The target is acyl carrier protein from Pseudomonadota, shown here as a stretch that may be one domain of the full protein.

Target sequence: MISKEDFRQACIESIKQVKDVEHVDISDDEDFSNAGLDSLDSMDLVLQVESHTGLDFGELDPAEVNTIDKFYAKAQELFGN

Starting binder, a 90-residue minibinder: SERERKFEAFLARIAGLAKEYIREHGGTPENKQAWMDFAGLEWAMFVKQLLREFPGEKARVMAEAKEMKKEYRKLLNRIKREFDEADANQ

The two are predicted to dock like this:
């Protein structure tokens, strides 16, 4: 199972790619919309995180993965022990 | 190309679904947001289907998807205006 820290970094790198920016400052419980992501960007973020981690989240409800904490919790649910 | 034809079909389907949704439910801000969430999910599923259908071309599919996203956003911006117009005509 991927670590929380590695997952956080995958999310951060993915946000950089989605927004085409060099720096992202977001806390683990902060809604991705605070970094300027709309619904389409949020689903693109899922695609980028999948590319970075090799995980396949399947079909997701955007509200279930709108923070790093929630997204990691979904990863633990699907790919954890 | 085959991926371009699939994308054109995807755009047409999304545009049609938006018209039906607005007609049935109206263009309120709540309905607009719910539909935009649906549209985001549909985008992710479309790209993942391309990756499954063309597994030896992942890098090219992802590069094409980046350009396709720009076109999809143009369609979604038009759809947002349709929601707003329907709401204003309430």
């Amino acid at each position: 199972m991927i670590s929380k820290e590695d997952f956080r970094q995958a999310c951060i790198e993915s946000i950089k790619q989605v927004k085409d920016v060099e720096h992202v400052d977001i806390s683990d419980d902060e809604d991705f919309s605070n970094a300027g992501l709309d619904s389409l960007d949020s689903m693109d973020l899922v695609l980028q995180v999948e590319s970075h981690t090799g995980l396949d989240f399947g079909e997701l409800d955007p509200a279930e993965v709108n923070t790093i904490d929630k997204f990691y919790a979904k990863a633990q649910e699907l790919f954890g022990n | 190309s085959e991926r371009e034809r699939k994308f054109e079909a995807f755009l047409a389907r999304i545009a049609g679904l938006a018209k039906e949704y607005i007609r049935e439910h109206g263009g309120t801000p709540e309905n607009k947001q719910a539909w935009m969430d649906f549209a985001g999910l549909e985008w992710a599923m479309f790209v993942k289907q391309l990756l499954r259908e063309f597994p030896g071309e992942k890098a090219r599919v992802m590069a094409e998807a980046k350009e396709m996203k720009k076109e999809y956003r143009k369609l979604l911006n038009r759809i947002k205006r349709e929601f707003d117009e329907a709401d204003a005509n309430q």

Structures and outcomes alike are computed, not measured: the effect of each substitution is inferred from how favorably a structure prediction model rates the interface.

We begin with R73I, on the binder's helix 3, made in the starting design, which is our first template. The R73I mutant is modelled as a much weaker binder than the template. In the template, R73 forms salt bridges with target residues D38 and D41 and also packs against target L40. Isoleucine keeps the L40 contact and loses both salt bridges. The likely reason is charge: a greasy side chain has nothing to offer two acidic residues. The template stays as it was.

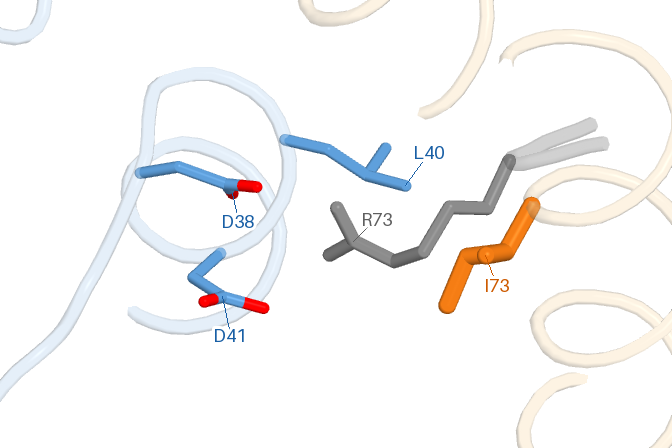
Close-up of R73I on the binder with target residues D38, L40 and D41; the old side chain is gray, the new one orange and the target blue. In every panel, a dashed line is a polar contact in that particular model; only those that persist from model to model count as bonds in the text.

The next mutant carries three substitutions, G40Y+K48N+M62H, the first two on helix 2 and the third on helix 3. The predicted effect on target engagement is a reduction relative to the template. Tyrosine at 40 packs on target S39, L40 and M43, where glycine made only slight contact. Histidine at 62 packs on L47, Q48 and S51 and hydrogen-bonds to S51. Against those gains, K48 had salt bridges to target E50 and D56 and a hydrogen bond to the backbone of G58, and asparagine keeps only the packing on L47. The binder's Q33 and D37 also lose their hydrogen bonds to S39. Losing the lysine's charge may well matter, but with three changes made together we can't assign the blame. None is kept.

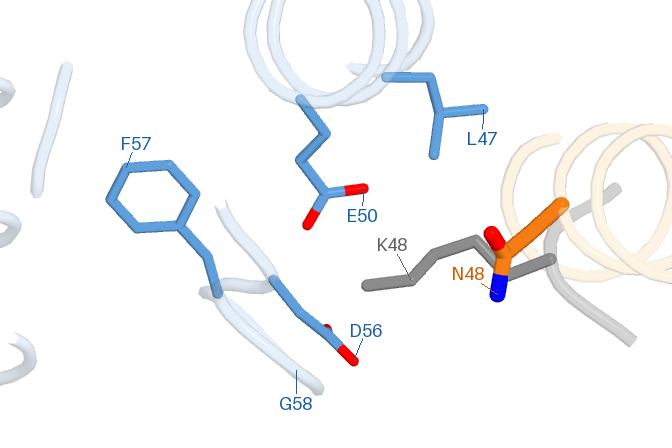
Close-up of K48N on the binder with target residues L47, E50, D56, F57 and G58.

Now D37L, on helix 2. Judged against the template, D37L is expected to confer diminished binding to the target. D37 hydrogen-bonds to target S39, the serine that carries the phosphopantetheine arm in acyl carrier proteins. Leucine only grazes S39 and P62, and the neighboring Q33 loses its own hydrogen bond to S39. The backbone of the binder's M36 picks up a hydrogen bond to that serine, which evidently doesn't make up the difference in the model. A plausible reason is polarity: leucine's side chain can't hydrogen-bond to a serine. We return to the template.

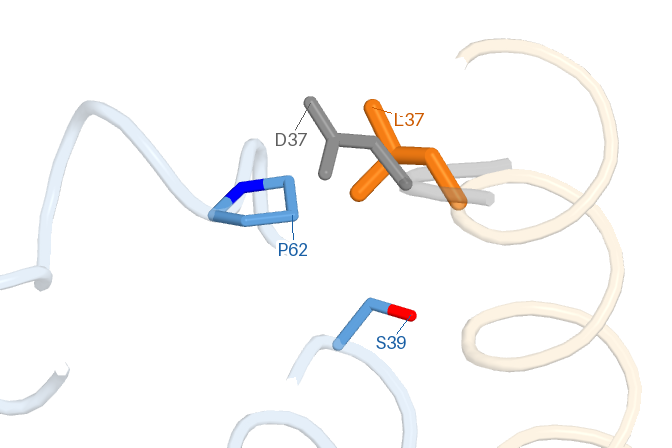
Close-up of D37L on the binder with target residues S39 and P62.

Here is another triple: A44L+K69N+K80H, with 44 on helix 2 and the other two on helix 3. According to the structural model, this mutant increases binding to the target. A44 packs on target M43 and L47; leucine reaches V46 as well. Meanwhile K69 gives up salt bridges to D41 and D44, and asparagine is left with only marginal contact. Position 80 was peripheral before, and histidine there has no steady contact. The binder's W43 gains a hydrogen bond to target D44. The larger nonpolar side chain at 44 probably helps, though the three changes were never separated. All three carry forward, so the template now has L44, N69 and H80.

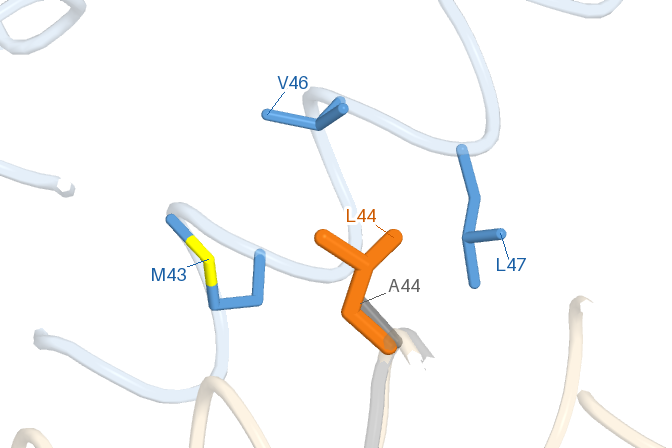
Close-up of A44L on the binder with target residues M43, V46 and L47.

Back to position 73, this time with R73K. After this substitution, the binder likely binds about as before. Lysine still packs on target L40 and keeps the salt bridge to D41, but not the one to D38. Around it, small contacts trade places: K48 packs on E50 but loses its hydrogen bond to the G58 backbone, and M45 lets go of E59. Set beside R73I, this suggests that a positive charge is what the position needs, and that either basic residue can supply it. The template keeps its arginine.

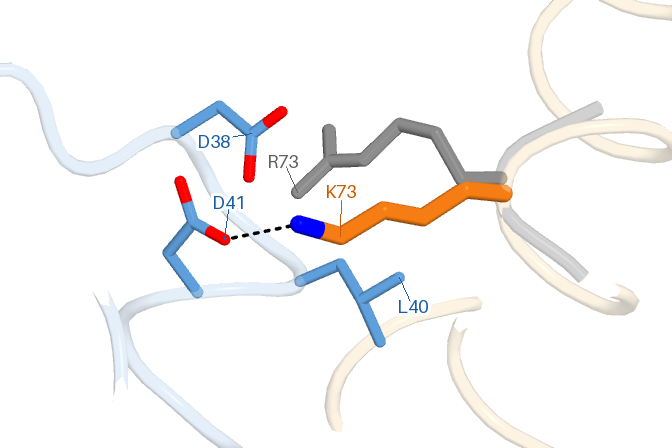
Close-up of R73K on the binder with target residues D38, L40 and D41.

L41I is a subtle change of shape on helix 2. It is predicted to leave binding to the target essentially unchanged. In the template, L41 packs on target M43 and P62. Isoleucine keeps P62 and exchanges M43 for E59, while K48 loses its hydrogen bond to the backbone of G58. The two side chains are alike in size and greasiness, which probably explains the tie. The substitution isn't adopted.

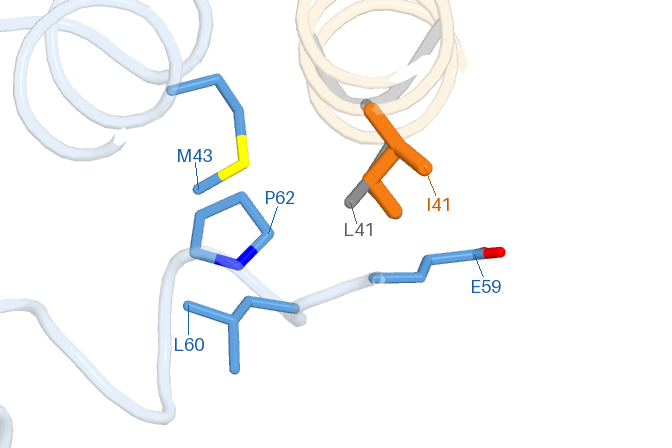
Close-up of L41I on the binder with target residues M43, E59, L60 and P62.

The next mutant combines Q33M+L41V+L44F, all on helix 2. It is modelled as a weaker binder than the template. M33 has no steady contact with the target, so Q33's hydrogen bond to S39 is gone. Valine, smaller than leucine, holds P62 but not M43. Phenylalanine at 44 actually gains ground, keeping M43, V46 and L47 and adding E50. So the visible losses sit at 33 and 41, but the mutant doesn't tell us which change costs the most, or whether phenylalanine alone would help. The template is unchanged.

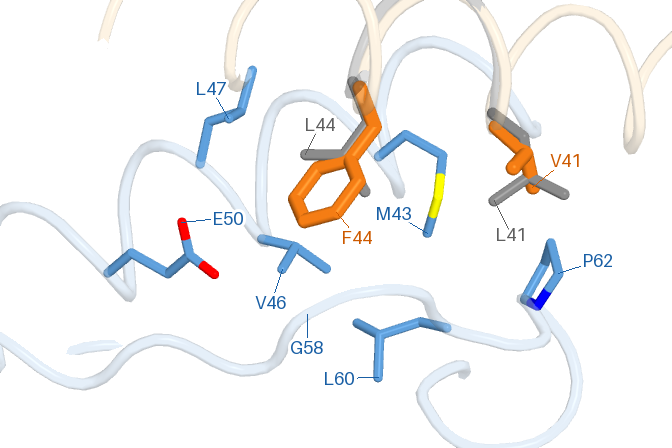
Close-up of L44F and L41V on the binder with target residues M43, V46, L47, E50, G58, L60 and P62.

W43F tests the tryptophan of helix 2 by itself. The predicted effect on target engagement is again a reduction relative to the template. W43 packs on target L40 and hydrogen-bonds to D44. Phenylalanine still packs on L40 but has no polar group with which to replace that hydrogen bond. A new contact between the binder's M62 and target L47 doesn't rescue it. The smaller ring and the missing hydrogen bond both point the same way. Tryptophan stays.

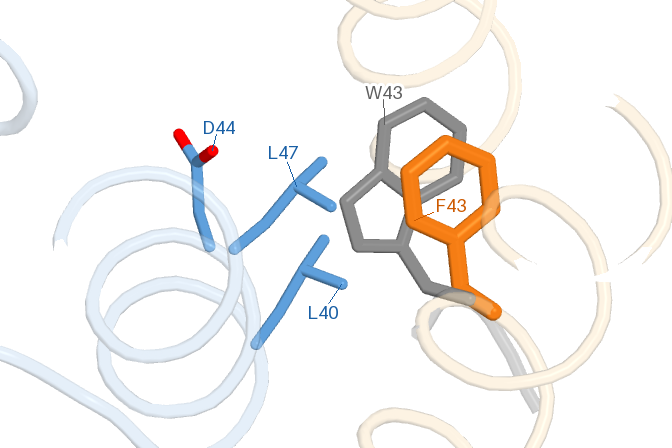
Close-up of W43F on the binder with target residues L40, D44 and L47.

Next, L44T+V47A+R73A, two substitutions on helix 2 and one on helix 3. Judged against the template, this mutant is expected to confer greatly diminished binding to the target. The model can't settle on a reliable placement for it, so there are no new contacts to interpret. What we know is what the template had: L44 on M43, V46 and L47; V47 on L47; and R73 bridging D38 and D41. Every replacement is smaller than the original or less greasy, and one removes a charge, but their shares can't be separated. The template stands.

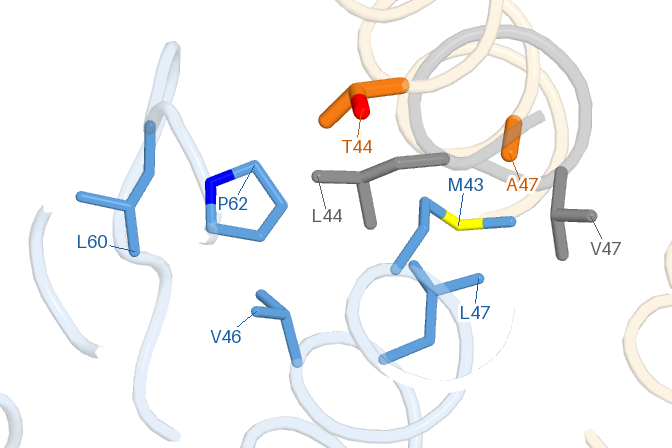
Close-up of L44T and V47A on the binder with target residues M43, V46, L47, L60 and P62.

L44K puts a charge at position 44. According to the structural model, it decreases binding to the target. The contacts alone wouldn't have told us so: lysine still packs on M43, V46 and L47, and it gains a hydrogen bond to the backbone of G58, while K48 loses its own hydrogen bond there. One inference is that a charged side chain is a poor match for such a nonpolar group of neighbors. Leucine remains in the template.

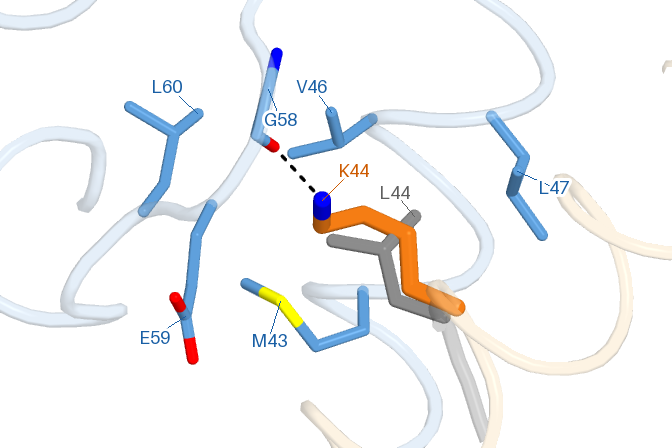
Close-up of L44K on the binder with target residues M43, V46, L47, G58, E59 and L60.

Position 43 comes up again, with W43H. After this substitution, the binder likely binds much more loosely. Histidine, like phenylalanine, packs on target L40 and lacks the hydrogen bond to D44. L41 gains E59 and M62 gains L47, to little apparent benefit. Since the lost contacts match those of W43F, the larger drop may reflect histidine's greater polarity beside L40. W43 is retained.

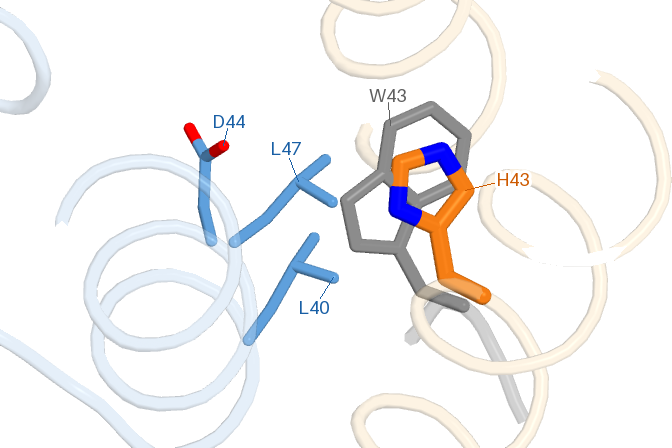
Close-up of W43H on the binder with target residues L40, D44 and L47.

G40F places a large aromatic side chain where helix 2 has a glycine. The substitution is predicted to leave binding to the target about where it was. Phenylalanine packs on S39, L40 and M43, and elsewhere M62 packs on L47 and Q48, while K66 hydrogen-bonds to the backbone of target Q17. In exchange, both Q33 and D37 lose their hydrogen bonds to S39. Gains and losses seem to cancel: more greasy surface, fewer polar contacts. The glycine is kept.

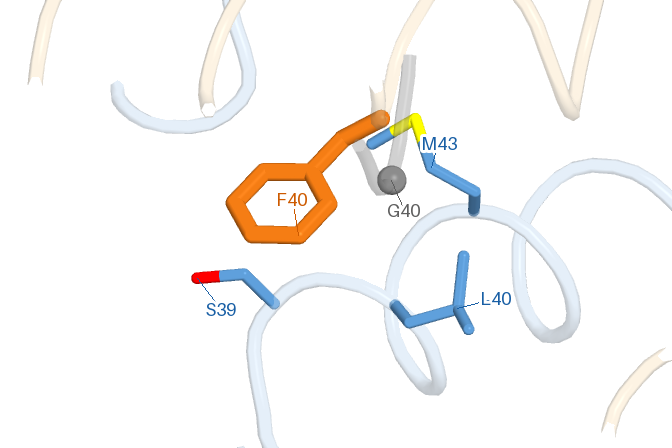
Close-up of G40F on the binder with target residues S39, L40 and M43.

Now a triple, M36K+W43F+R73H. This mutant is modelled as a much weaker binder than the template, and the binder shifts its position on the target. M36 had packed on S39 and L40; lysine there finds no steady contact. F43 keeps L40 but loses the hydrogen bond to D44. H73 has no steady contact either, so the salt bridges to D38 and D41 disappear. W43F alone was already predicted to be weaker, but how the further loss divides between 36 and 73 is unresolved. Nothing carries over.

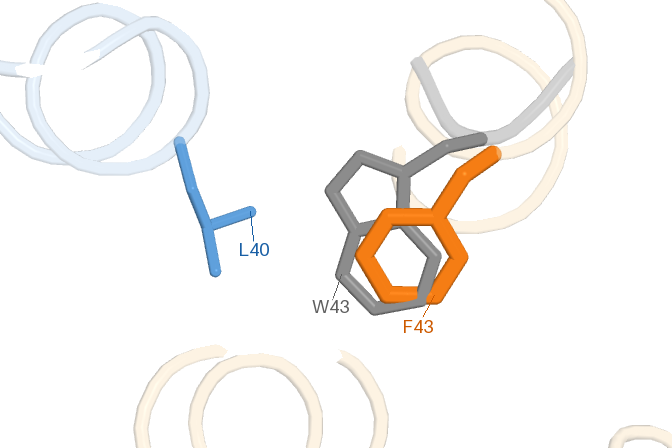
Close-up of W43F from the M36K+W43F+R73H mutant, with the old binder laid onto the new pose and target residue L40 drawn.

K48Y changes the helix 2 lysine on its own. The predicted effect on target engagement is a large reduction relative to the template, and once more the binder shifts. Tyrosine packs on M43 and E59 and hydrogen-bonds to the backbone of L60, but the salt bridges to E50 and D56 are gone. The binder's R52 and K58 form new salt bridges, to E59 and E50 respectively, while Q33 and D37 lose S39. The simplest reading is that an uncharged ring can't replace a positive charge here. K48 stays.

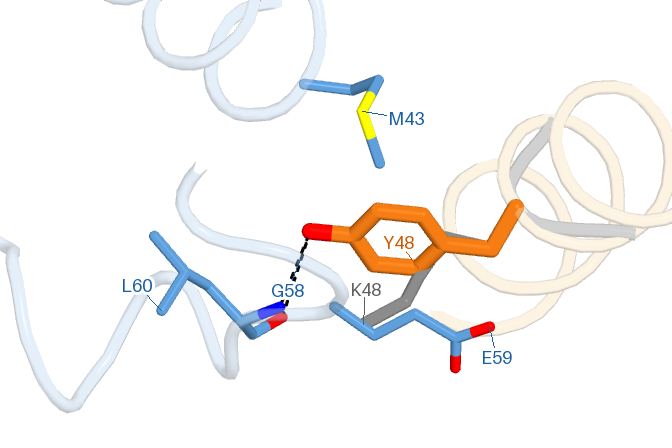
Close-up of K48Y, with the old binder laid onto the new pose and target residues M43, G58, E59 and L60 drawn.

The same position is changed again in K48E+K58S+M62E. Judged against the template, this mutant is expected to confer greatly diminished binding to the target. The model gives no dependable placement, so its contacts can't be read. Two glutamates are added and two lysines removed, facing a target surface rich in acidic residues, so charge repulsion is a reasonable suspicion. The individual contributions remain unknown, and the template is unchanged.

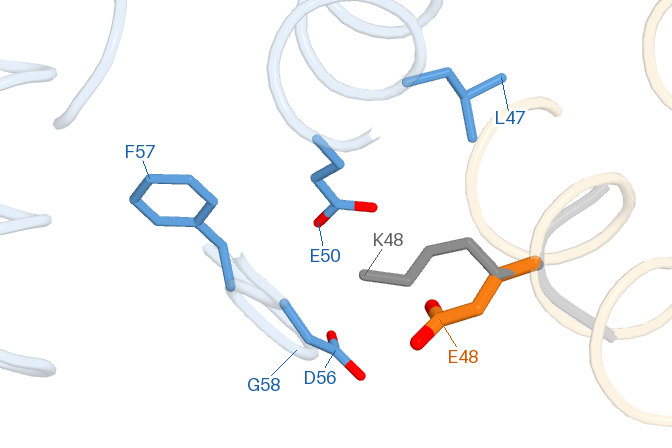
Close-up of K48E, with the mutant laid onto the earlier design's pose and target residues L47, E50, D56, F57 and G58 drawn.

L44Y brings a tyrosine to position 44. According to the structural model, it increases binding to the target. Tyrosine keeps leucine's contacts with M43, V46 and L47, and extends them to G58 and L60. It also hydrogen-bonds to E50 and to the backbone of G58, while K48 gives up its own hydrogen bond to G58. A side chain that is both large and aromatic, with a polar hydroxyl, plausibly suits a patch that mixes greasy and polar groups. This substitution is adopted.

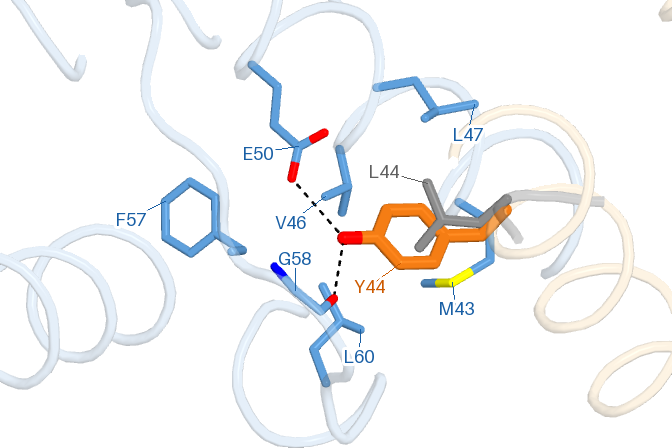
Close-up of L44Y on the binder with target residues M43, V46, L47, E50, F57, G58 and L60.

That makes the L44Y mutant the best design overall. It differs from the starting binder by A44Y, K69N and K80H, and is predicted to bind better than that start.

Final binder: SERERKFEAFLARIAGLAKEYIREHGGTPENKQAWMDFAGLEWYMFVKQLLREFPGEKARVMAEAKEMNKEYRKLLNRIHREFDEADANQ

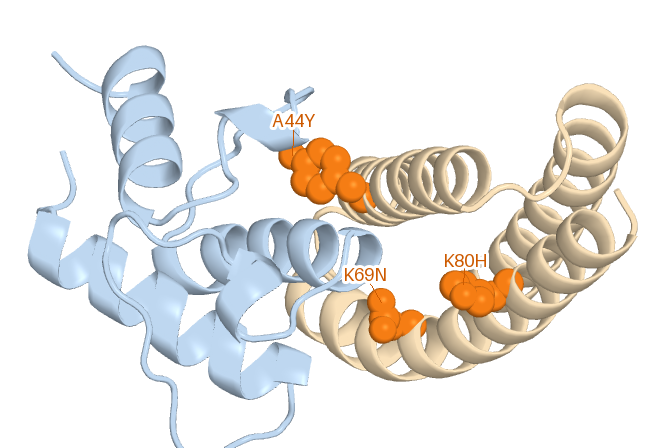
The whole final complex, with the target in pale blue, the binder in pale orange, and the side chains that differ from the start as orange spheres.

So what does this target want from a binder? The predictions favor a helix that lays greasy side chains over L40, M43, V46 and L47, with positive charges placed to meet the acidic residues around them.

Position 44 favors a large side chain that is mostly nonpolar yet can hydrogen-bond. Tyrosine does best; lysine is worse despite similar packing, and phenylalanine was never tried alone. Position 43 favors tryptophan, with phenylalanine worse and histidine worse still.

Position 73 needs a positive charge, arginine or lysine, near D38 and D41. Position 48 favors lysine, facing E50 and D56: tyrosine alone is much worse, and asparagine and glutamate appear only in losing combinations. Yet not every salt bridge is essential, since K69N sits in an improved design.

Position 37 favors aspartate over leucine, though its hydrogen bond to S39 can't be decisive, because G40F loses it without a predicted penalty. Position 41 accepts isoleucine as readily as leucine. For 33, 36, 47 and 62, the evidence comes only from combined changes, so firm rules would be premature.

What to avoid, then, is removing the positive charge at 73 or 48, shrinking the tryptophan at 43, or placing a full charge at 44.